# Fitting an antibody to a GST N-terminal domain-containing protein

The surface that our antibody Fv covered spanned a glutamine-rich helix, the C-terminal helix, and a neighboring stretch of strand and loop. It belonged to a GST N-terminal domain-containing protein from Pseudomonadota. Every structure and binding outcome here was computed, and none was measured.

Target: MKWFFKTFFKTLRIVMTPFMLLWEMVTTPKGVVRQPQAQRLVDQQCQNLALYQFKTCPFCIKVRRELSRLSLDIALLDAQKQPQNREALLQGGGRIKVPCLKITDEQGNIQWMYESSDIIQYLHGRFA

Starting design: VH: QVQLVQSGAEVKKPGASVKVSCKGSGYNFKFQYVHWVRQAPGQRLEWIGEIDPSSRSTKYNQKFKGRVTLTVDISASTAYMELSSLRSEDTAVYYCARDRFLGYFDIWGQGTLVTVSS VL: DVVMTQSPLSLPVTPGEPASISCRSSQSLLASSGVNYLNWYLQKPGQSPQLLIYGAVLRASGVPDRFSGSGSGTDFTLKISRVEAEDVGVYYCMQSRREPWTFGQGTKVEIK

Backbone model:
């Protein structure tokens, strides 16, 4: 019984992947437009942020849409196909779960924020 | 309406401590820095320090190191500044201010007058 | 500490005329990104400070376009193209490039 449901959802995910990616492309919000100097300030702050993600994960898609809406140039680190990123996420954050926002402060201290709703609220509060 | 509301004026004797509160409303308090700044009569503004409510990470102006403690209560959306071993030179208006991680203060509290006198 | 020096410290103005305030820092406030971490605040009589300019040149939301900032590195200027009665108060520059964050002495703008 568990094997049937696991295989069913795995197959559904594979079949739905191209439709999910197409939906993201079509529905991606147009980003805010800032004065160039304001955008440079935002871009400098984004250098301290990185998003560990899977390309096809629905929660990761939600976060990427928020990045686009806010015109944020944050590093996207593939934790699905890149073993170095997956290992860094495990060693630093404690578990291989995506999306995860890595936040580095001015002193080099790192915060690992795992919940997509928390990540979106953080980005909105900081950059909206 | 985004605002920061501070606790009321205080009168203290030298050597005492004071704890000023700063309640944030109209925004997500957890995800934005709170800074503290003071202004003695006829003097320039002076940065005391900052706290990140989400991580509790703090930074202090070295001038106040060992006398100031910044804390938060996230459930109450309130930041606190405690200044100990008060001197007459600590008589000032104390402000809290919001920083959205961009290095400027877009919202300020109304200020709290702390008077230190014998 | 980065020392911030404003001039003049007192600026009597006639309404309708321009005003200009200088701020100098003892160290460069220009980051490699091209951003200057220099901000301007106005403290009107009896009020808390309010943000006017951030990033040396960017007006904060709700700030009239008669206010403009300029400069880079160590020398910065705030200009008011036509002073109005509501613009009286003390203007402060602040740097946020290096801890501790520091303010200028303030420039008191008043109607003569």

Numbering ran sequentially along each chain, without an antibody scheme, and binder residues were labeled VH or VL. At the start, VL lay along the helix around target Leu41 and Gln44, while VH covered the C-terminal helix around target Tyr122 and reached the loop at Glu106. Each mutant was made from the working design, the best so far, and compared with it.

## 1. VL Y37V

Consider VL Y37V, in CDR-L1: relative to the starting design, predicted affinity was lowered. The tyrosine had rested against target Leu41 and Gln44 and hydrogen-bonded to Gln44 and Gln45. Valine was probably too short to fill that space, although the mutant could not be placed reliably enough to tell. Tyrosine stayed.

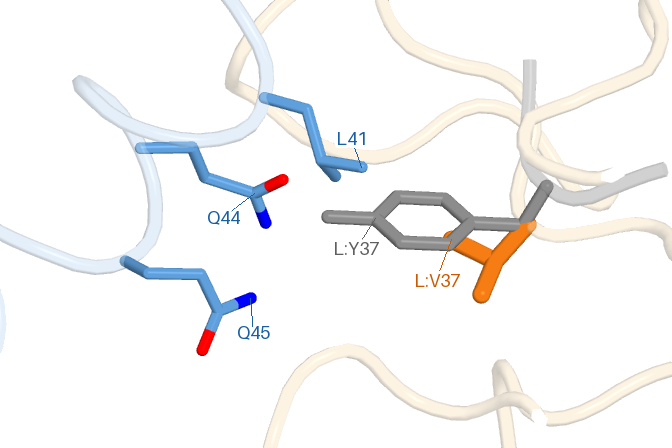
VL Y37V beside target Leu41, Gln44 and Gln45, with the old side chain gray, the new one orange and the target's residues blue. Each close-up shows one of several predicted models, with close polar atoms joined by dashes; the text counts only contacts that most of the models share.

## 2. VL S33Y

For VL S33Y, the prediction was greatly improved binding. This CDR-L1 serine had touched target Gln44 and hydrogen-bonded to it. Tyrosine gave up that bond but lay across Asp43, Gln44 and Gln47, and VH gained contacts with target Asp118, Arg126 and Phe127. A broad ring can cover the methylene groups of polar side chains, which may explain its fit on so polar a helix. The substitution entered the working design.

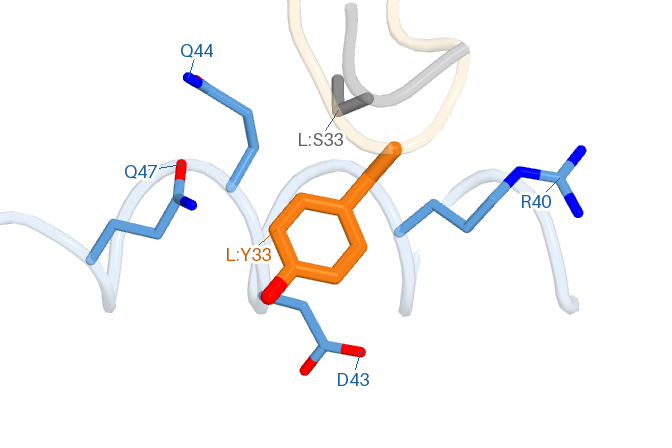
VL S33Y with target Arg40, Asp43, Gln44 and Gln47.

## 3. VH R100Y

Following VH R100Y, the target was expected to be bound far worse than by the working design. From CDR-H3, the arginine had hydrogen-bonded to the backbone of target Gly125 and Ala128. The end of a helix exposes carbonyl oxygens, which plausibly suited a flexible cation better than a rigid ring. The mutant had no dependable structure, and arginine was retained.

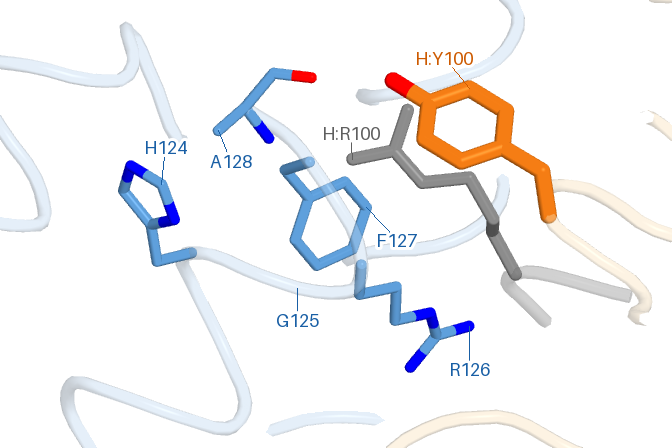
VH R100Y laid onto the earlier design's pose, with target residues His124 through Ala128.

## 4. VH N28A and F101G

Taken together, VH N28A and F101G appeared to favor binding in the model. In CDR-H1, alanine lost the asparagine's hydrogen bond to target Gln121 and only grazed that residue. In CDR-H3, glycine gave up the ring's packing against target Tyr122 and Arg126 but kept the backbone hydrogen bond to Arg126.

These losses did not explain the gain. Glycine may have eased strain in the loop, but neither substitution was tried alone. Both were carried forward.

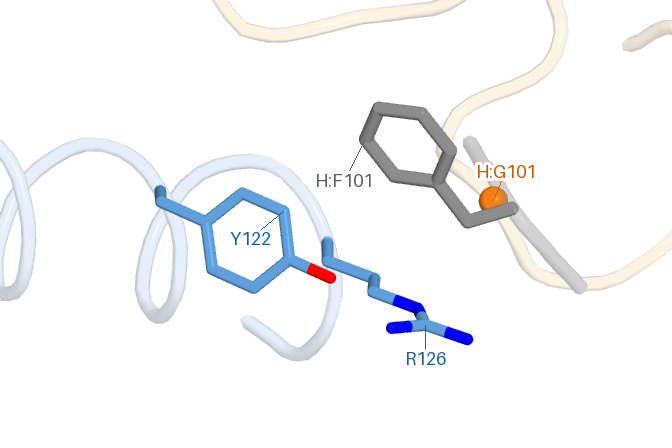
VH F101G with target Tyr122 and Arg126.

## 5. VH F31M

The binder was changed by VH F31M, and what followed was severe impairment of predicted binding. This CDR-H1 phenylalanine had nestled among target Met113, Asp118, Gln121 and Tyr122. Methionine is also hydrophobic, so the result suggested that the ring's flat, rigid shape mattered. The mutant's placement was uncertain, and it was set aside.

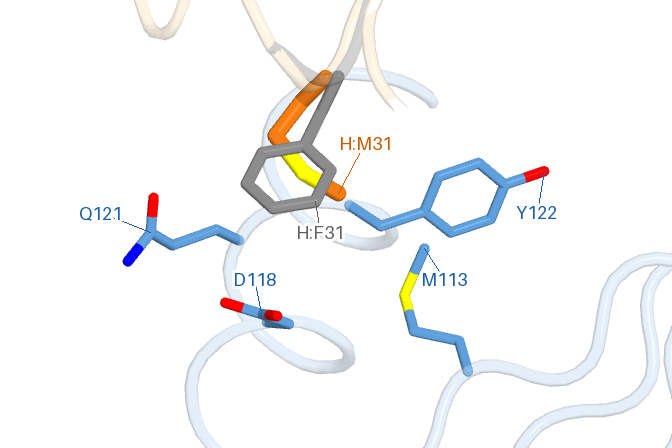
VH F31M laid onto the earlier design's pose, with target Met113, Asp118, Gln121 and Tyr122.

## 6. VL S32F and Y33F

Now consider VL S32F with Y33F: computed affinity fell far below that of the working design. VL Ser32 had hydrogen-bonded to target Gln44 and Gln47, whereas phenylalanine offered only a backbone bond to Gln44. VL Phe33 preserved the tyrosine's packing and added its own backbone bond to that glutamine, while VL Tyr37 lost its bond there. Removing hydroxyls beside a polar helix may have been costly, though the blame could not be divided. Neither substitution was kept.

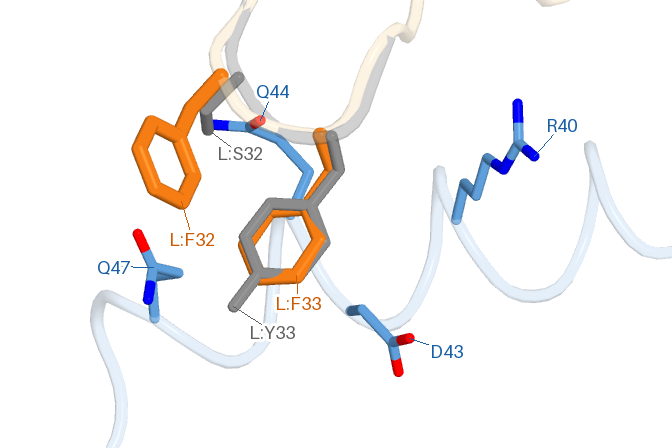
VL S32F and Y33F with target Arg40, Asp43, Gln44 and Gln47.

## 7. VH F31V and VL S32Q

For VH F31V with VL S32Q, the model returned greatly impaired binding. The phenylalanine had sat between the target's strand and C-terminal helix, and the serine had bonded to target Gln44 and Gln47. No trustworthy arrangement emerged for their replacements. After mutant 5, loss of the ring was the natural suspect, but this pair could not establish that. The working design stood.

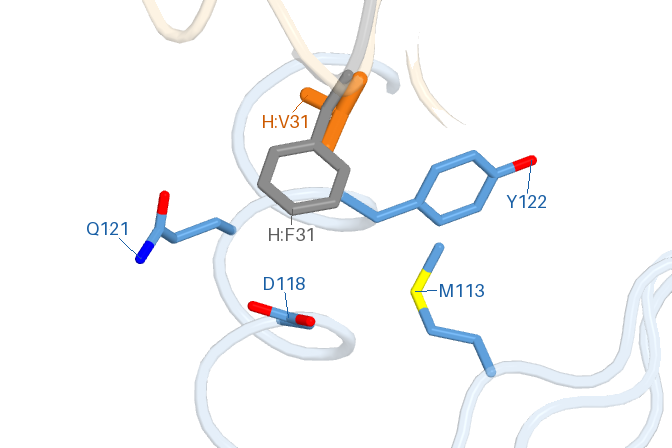
VH F31V laid onto the earlier design's pose, with target Met113, Asp118, Gln121 and Tyr122.

## 8. VH G101N

After VH G101N, the target was predicted to be bound less well. Asparagine kept the backbone hydrogen bond to target Arg126 and added packing against it. Elsewhere, however, VH Leu102 lost contact with target Gln45, and VL Ser32 lost its bond to target Gln44. A side chain here perhaps disturbed the wider fit, and glycine remained.

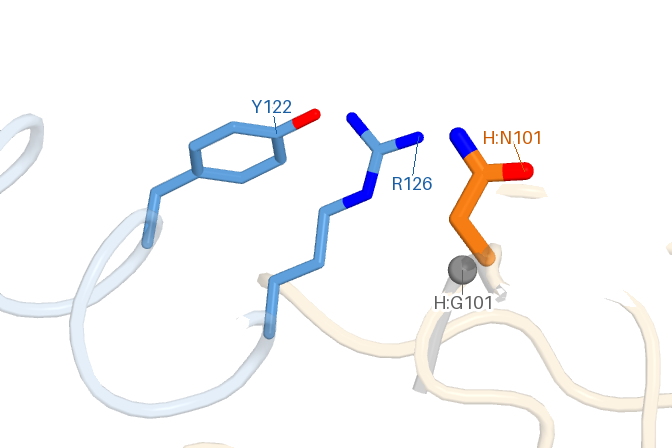
VH G101N with target Tyr122 and Arg126.

## 9. VH S54Y and S55F

As a pair, VH S54Y and S55F appeared to strengthen computed binding. Both CDR-H2 serines had reached only target Gln111. Now VH Tyr54 leaned on target Met113 and Asp118 and hydrogen-bonded to the aspartate, while VH Phe55 spread over target Ile103, Gln111, Trp112 and Met113.

There were costs, including the salt bridge from VH Lys30 to target Asp118 and the contact of VH Phe31 with target Met113. Covering the largely hydrophobic strand surface presumably outweighed them. Both substitutions joined the working design, their separate shares unknown.

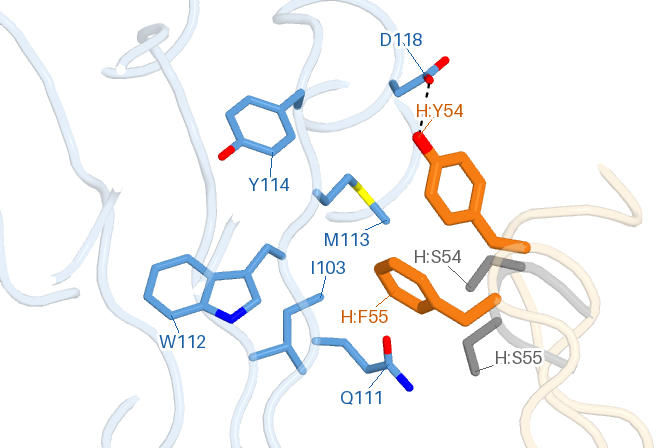
VH S54Y and S55F with target Ile103, Gln111, Trp112, Met113, Tyr114 and Asp118.

## 10. VL E99T

The binder next received VL E99T, with essentially no net effect on predicted binding. The CDR-L3 glutamate had merely brushed target Gln107. Threonine hydrogen-bonded to it, while VH Leu102 lost its packing against target Gln45. A bond to an exposed loop competes with water and may have been worth little. Glutamate stayed.

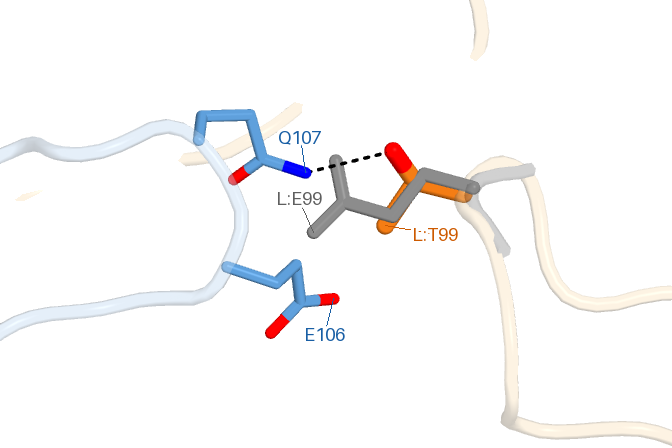
VL E99T with target Glu106 and Gln107.

## 11. VH F31Y and VL L58Q

Take VH F31Y with VL L58Q: modelled affinity was lower than for the working design. VH Tyr31 still met target Gln121 and Tyr122 but left Asp118 for Gly125 and Arg126. In CDR-L2, VL Gln58 stayed against target Gln37 and exchanged Ala38 for Gln35.

The whole binder shifted. Salt bridges formed to target Arg126 and Glu106, but VH Tyr54 lost target Asp118 and VH Phe55 lost target Trp112. Either substitution might have driven this apparently poor trade, and both were dropped.

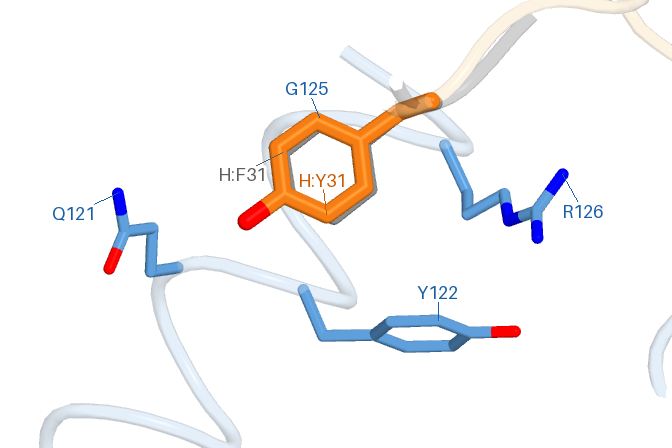
VH F31Y with target Gln121, Tyr122, Gly125 and Arg126, the old binder laid onto the new pose.

## 12. VH F55W and G101D

The calculation for VH F55W with G101D gave much weaker binding. Tryptophan hydrogen-bonded to target Gln111 but lost the phenylalanine's contact with Trp112. Aspartate added a salt bridge to target Arg126 and a hydrogen bond to Tyr122.

Those looked attractive locally, yet VL lost contacts with target Gln44, along with the salt bridge from VL Arg97 to target Glu106. Extra bulk at either site may have unsettled the interface. The pair was discarded.

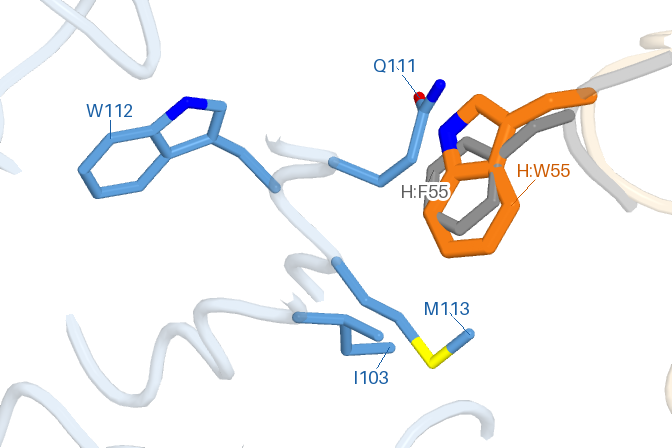
VH F55W with target Ile103, Gln111, Trp112 and Met113.

## 13. VL Y37I and Y54V

Following VL Y37I and Y54V, the target was expected to be bound about as well as before. Isoleucine lost the hydrogen bonds to target Gln44 and Gln45, and the framework valine scarcely reached target Leu41, where its tyrosine had rested.

Recall that valine at VL 37 had lowered predicted affinity. Perhaps the larger isoleucine fitted better, or the substitutions adopted since had made this position less important; the contacts did not settle it. Both tyrosines remained.

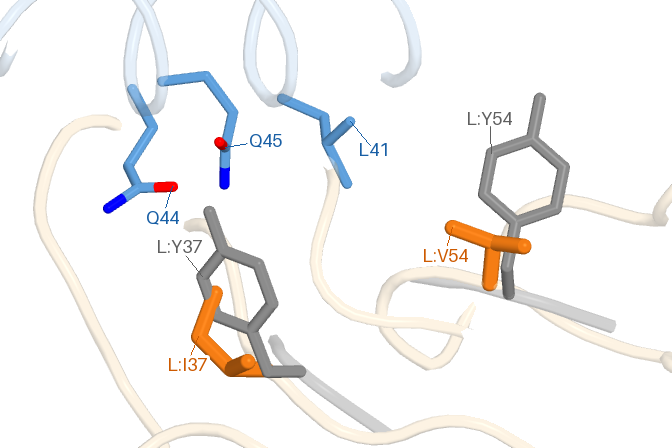
VL Y37I and Y54V with target Leu41, Gln44 and Gln45.

## 14. VH S57T

Taken on its own, VH S57T appeared neutral for predicted binding. Serine and threonine alike only skimmed target Gln111 from CDR-H2, so the added methyl group probably had little to bury or collide with. The working design was unchanged.

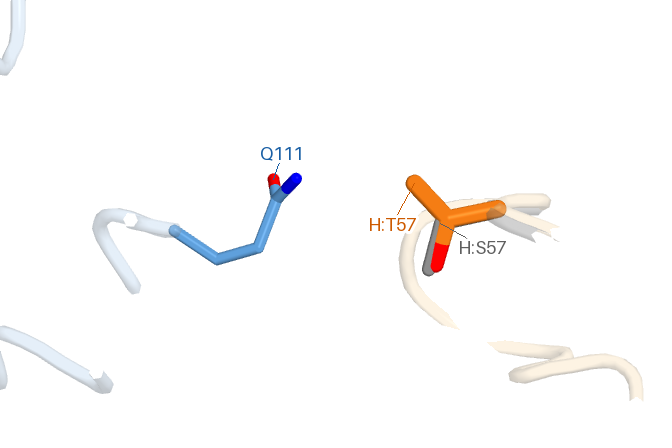
VH S57T with target Gln111.

## 15. VL S32Q

The binder was changed by VL S32Q alone, and computed binding stayed about level. Glutamine preserved the serine's hydrogen bond to target Gln47. Around target Gln44, new backbone bonds from VL Gln32 and Tyr33 seemed to offset lost contacts from VL Val35 and Tyr37. This pointed further toward VH F31V as the trouble in mutant 7, although the background had since changed. Serine was retained.

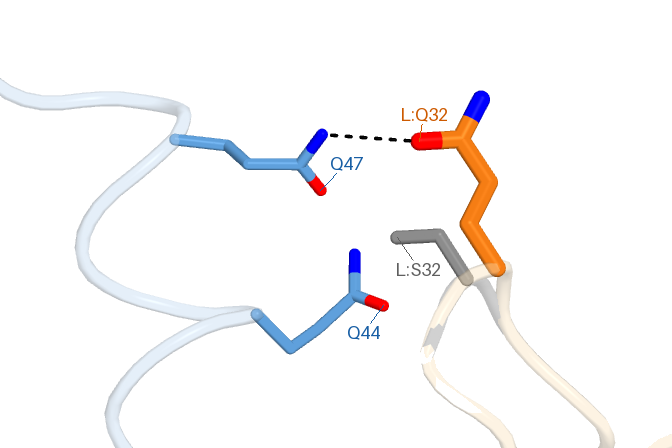
VL S32Q with target Gln44 and Gln47.

## 16. VH R100K

Consider VH R100K: predicted affinity was neither appreciably raised nor lowered. Lysine still lay against target Arg126 but lacked the arginine's bonds to the backbone of Gly125 and Ala128. Those bonds thus seemed dispensable, and the contrast with tyrosine suggested that positive charge or a slender, flexible shape mattered more. Arginine stayed in place.

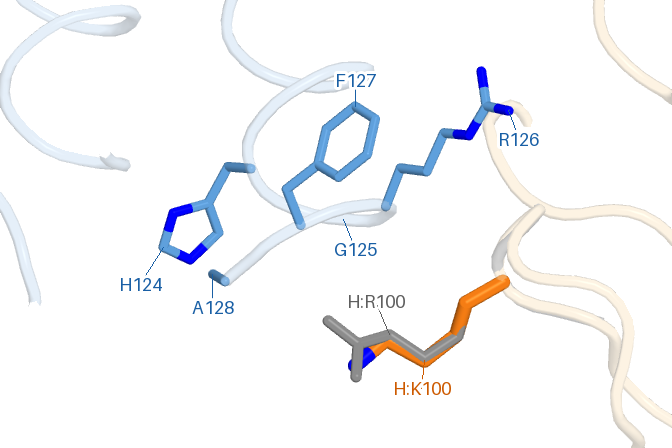
VH R100K with target residues His124 through Ala128.

## 17. VL S32N and L58F

For VL S32N with L58F, the prediction was sharply impaired binding. Asparagine kept the bond to target Gln47 and added a backbone bond to Gln44, while phenylalanine touched target Gln37 and Ala38 as leucine had. Nearby, VL Ala31 and Tyr37 lost interactions with target Gln44, and VL Val57 parted from target Gln37. The larger ring may have crowded the helix, but these modest changes hardly explained so large a drop. Neither substitution was adopted.

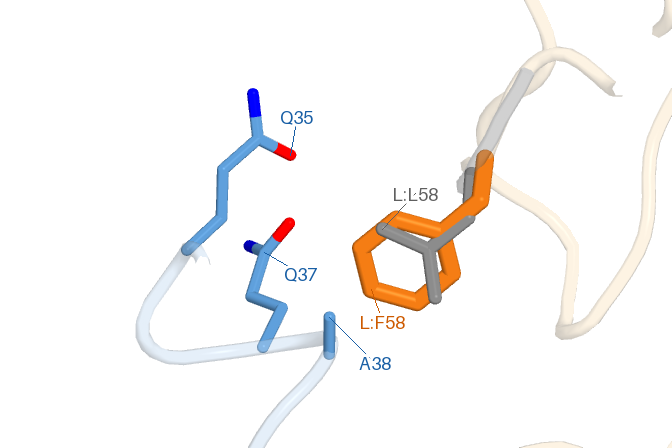
VL L58F with target Gln35, Gln37 and Ala38.

## What this target wanted from a binder

The best design overall was mutant 9, carrying VL S33Y and VH N28A, S54Y, S55F and F101G. It was predicted to bind far better than the start, with a confidently modelled interface.

Final design: VH: QVQLVQSGAEVKKPGASVKVSCKGSGYAFKFQYVHWVRQAPGQRLEWIGEIDPYFRSTKYNQKFKGRVTLTVDISASTAYMELSSLRSEDTAVYYCARDRGLGYFDIWGQGTLVTVSS VL: DVVMTQSPLSLPVTPGEPASISCRSSQSLLASYGVNYLNWYLQKPGQSPQLLIYGAVLRASGVPDRFSGSGSGTDFTLKISRVEAEDVGVYYCMQSRREPWTFGQGTKVEIK

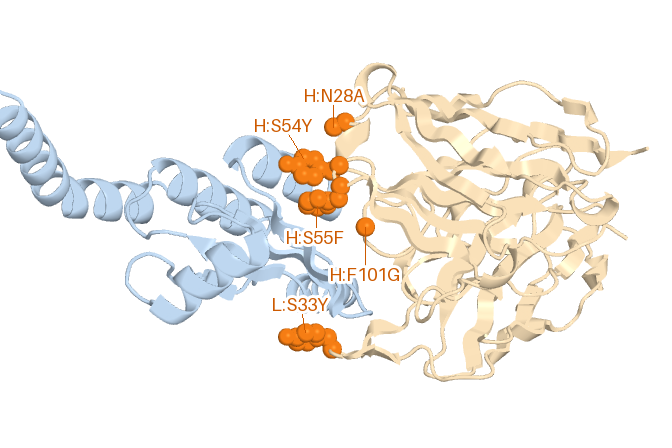
The whole final complex, with the target pale blue, the binder pale orange and the side chains that differ from the start as orange spheres.

Along the glutamine-rich helix, the predictions favored tyrosine at VL 33, lying across target Arg40, Asp43, Gln44 and Gln47. Beside it, serine or glutamine suited VL 32. On the strands, they favored an aromatic pair, VH Tyr54 and Phe55, covering the patch around target Met113.

At the C-terminal helix, they favored phenylalanine at VH 31, a flexible cation at VH 100, and glycine at VH 101, which bonded to target Arg126 through its backbone. VH Leu102 bridged the helices, though it was never varied. VH 57 and VL 99 tolerated threonine, and VL 37 gave mixed results with smaller hydrophobic residues.

The predictions argued against methionine at VH 31, tyrosine at VH 100 and asparagine at VH 101. With less certainty, because these came in pairs, they also disfavored the other replacements of VH Phe31 and Gly101, tryptophan at VH 55, phenylalanines at VL 32 and 33, and replacing VL Leu58. Above all, they favored well-fitted rings over added hydrogen bonds or salt bridges that came at the expense of contacts elsewhere.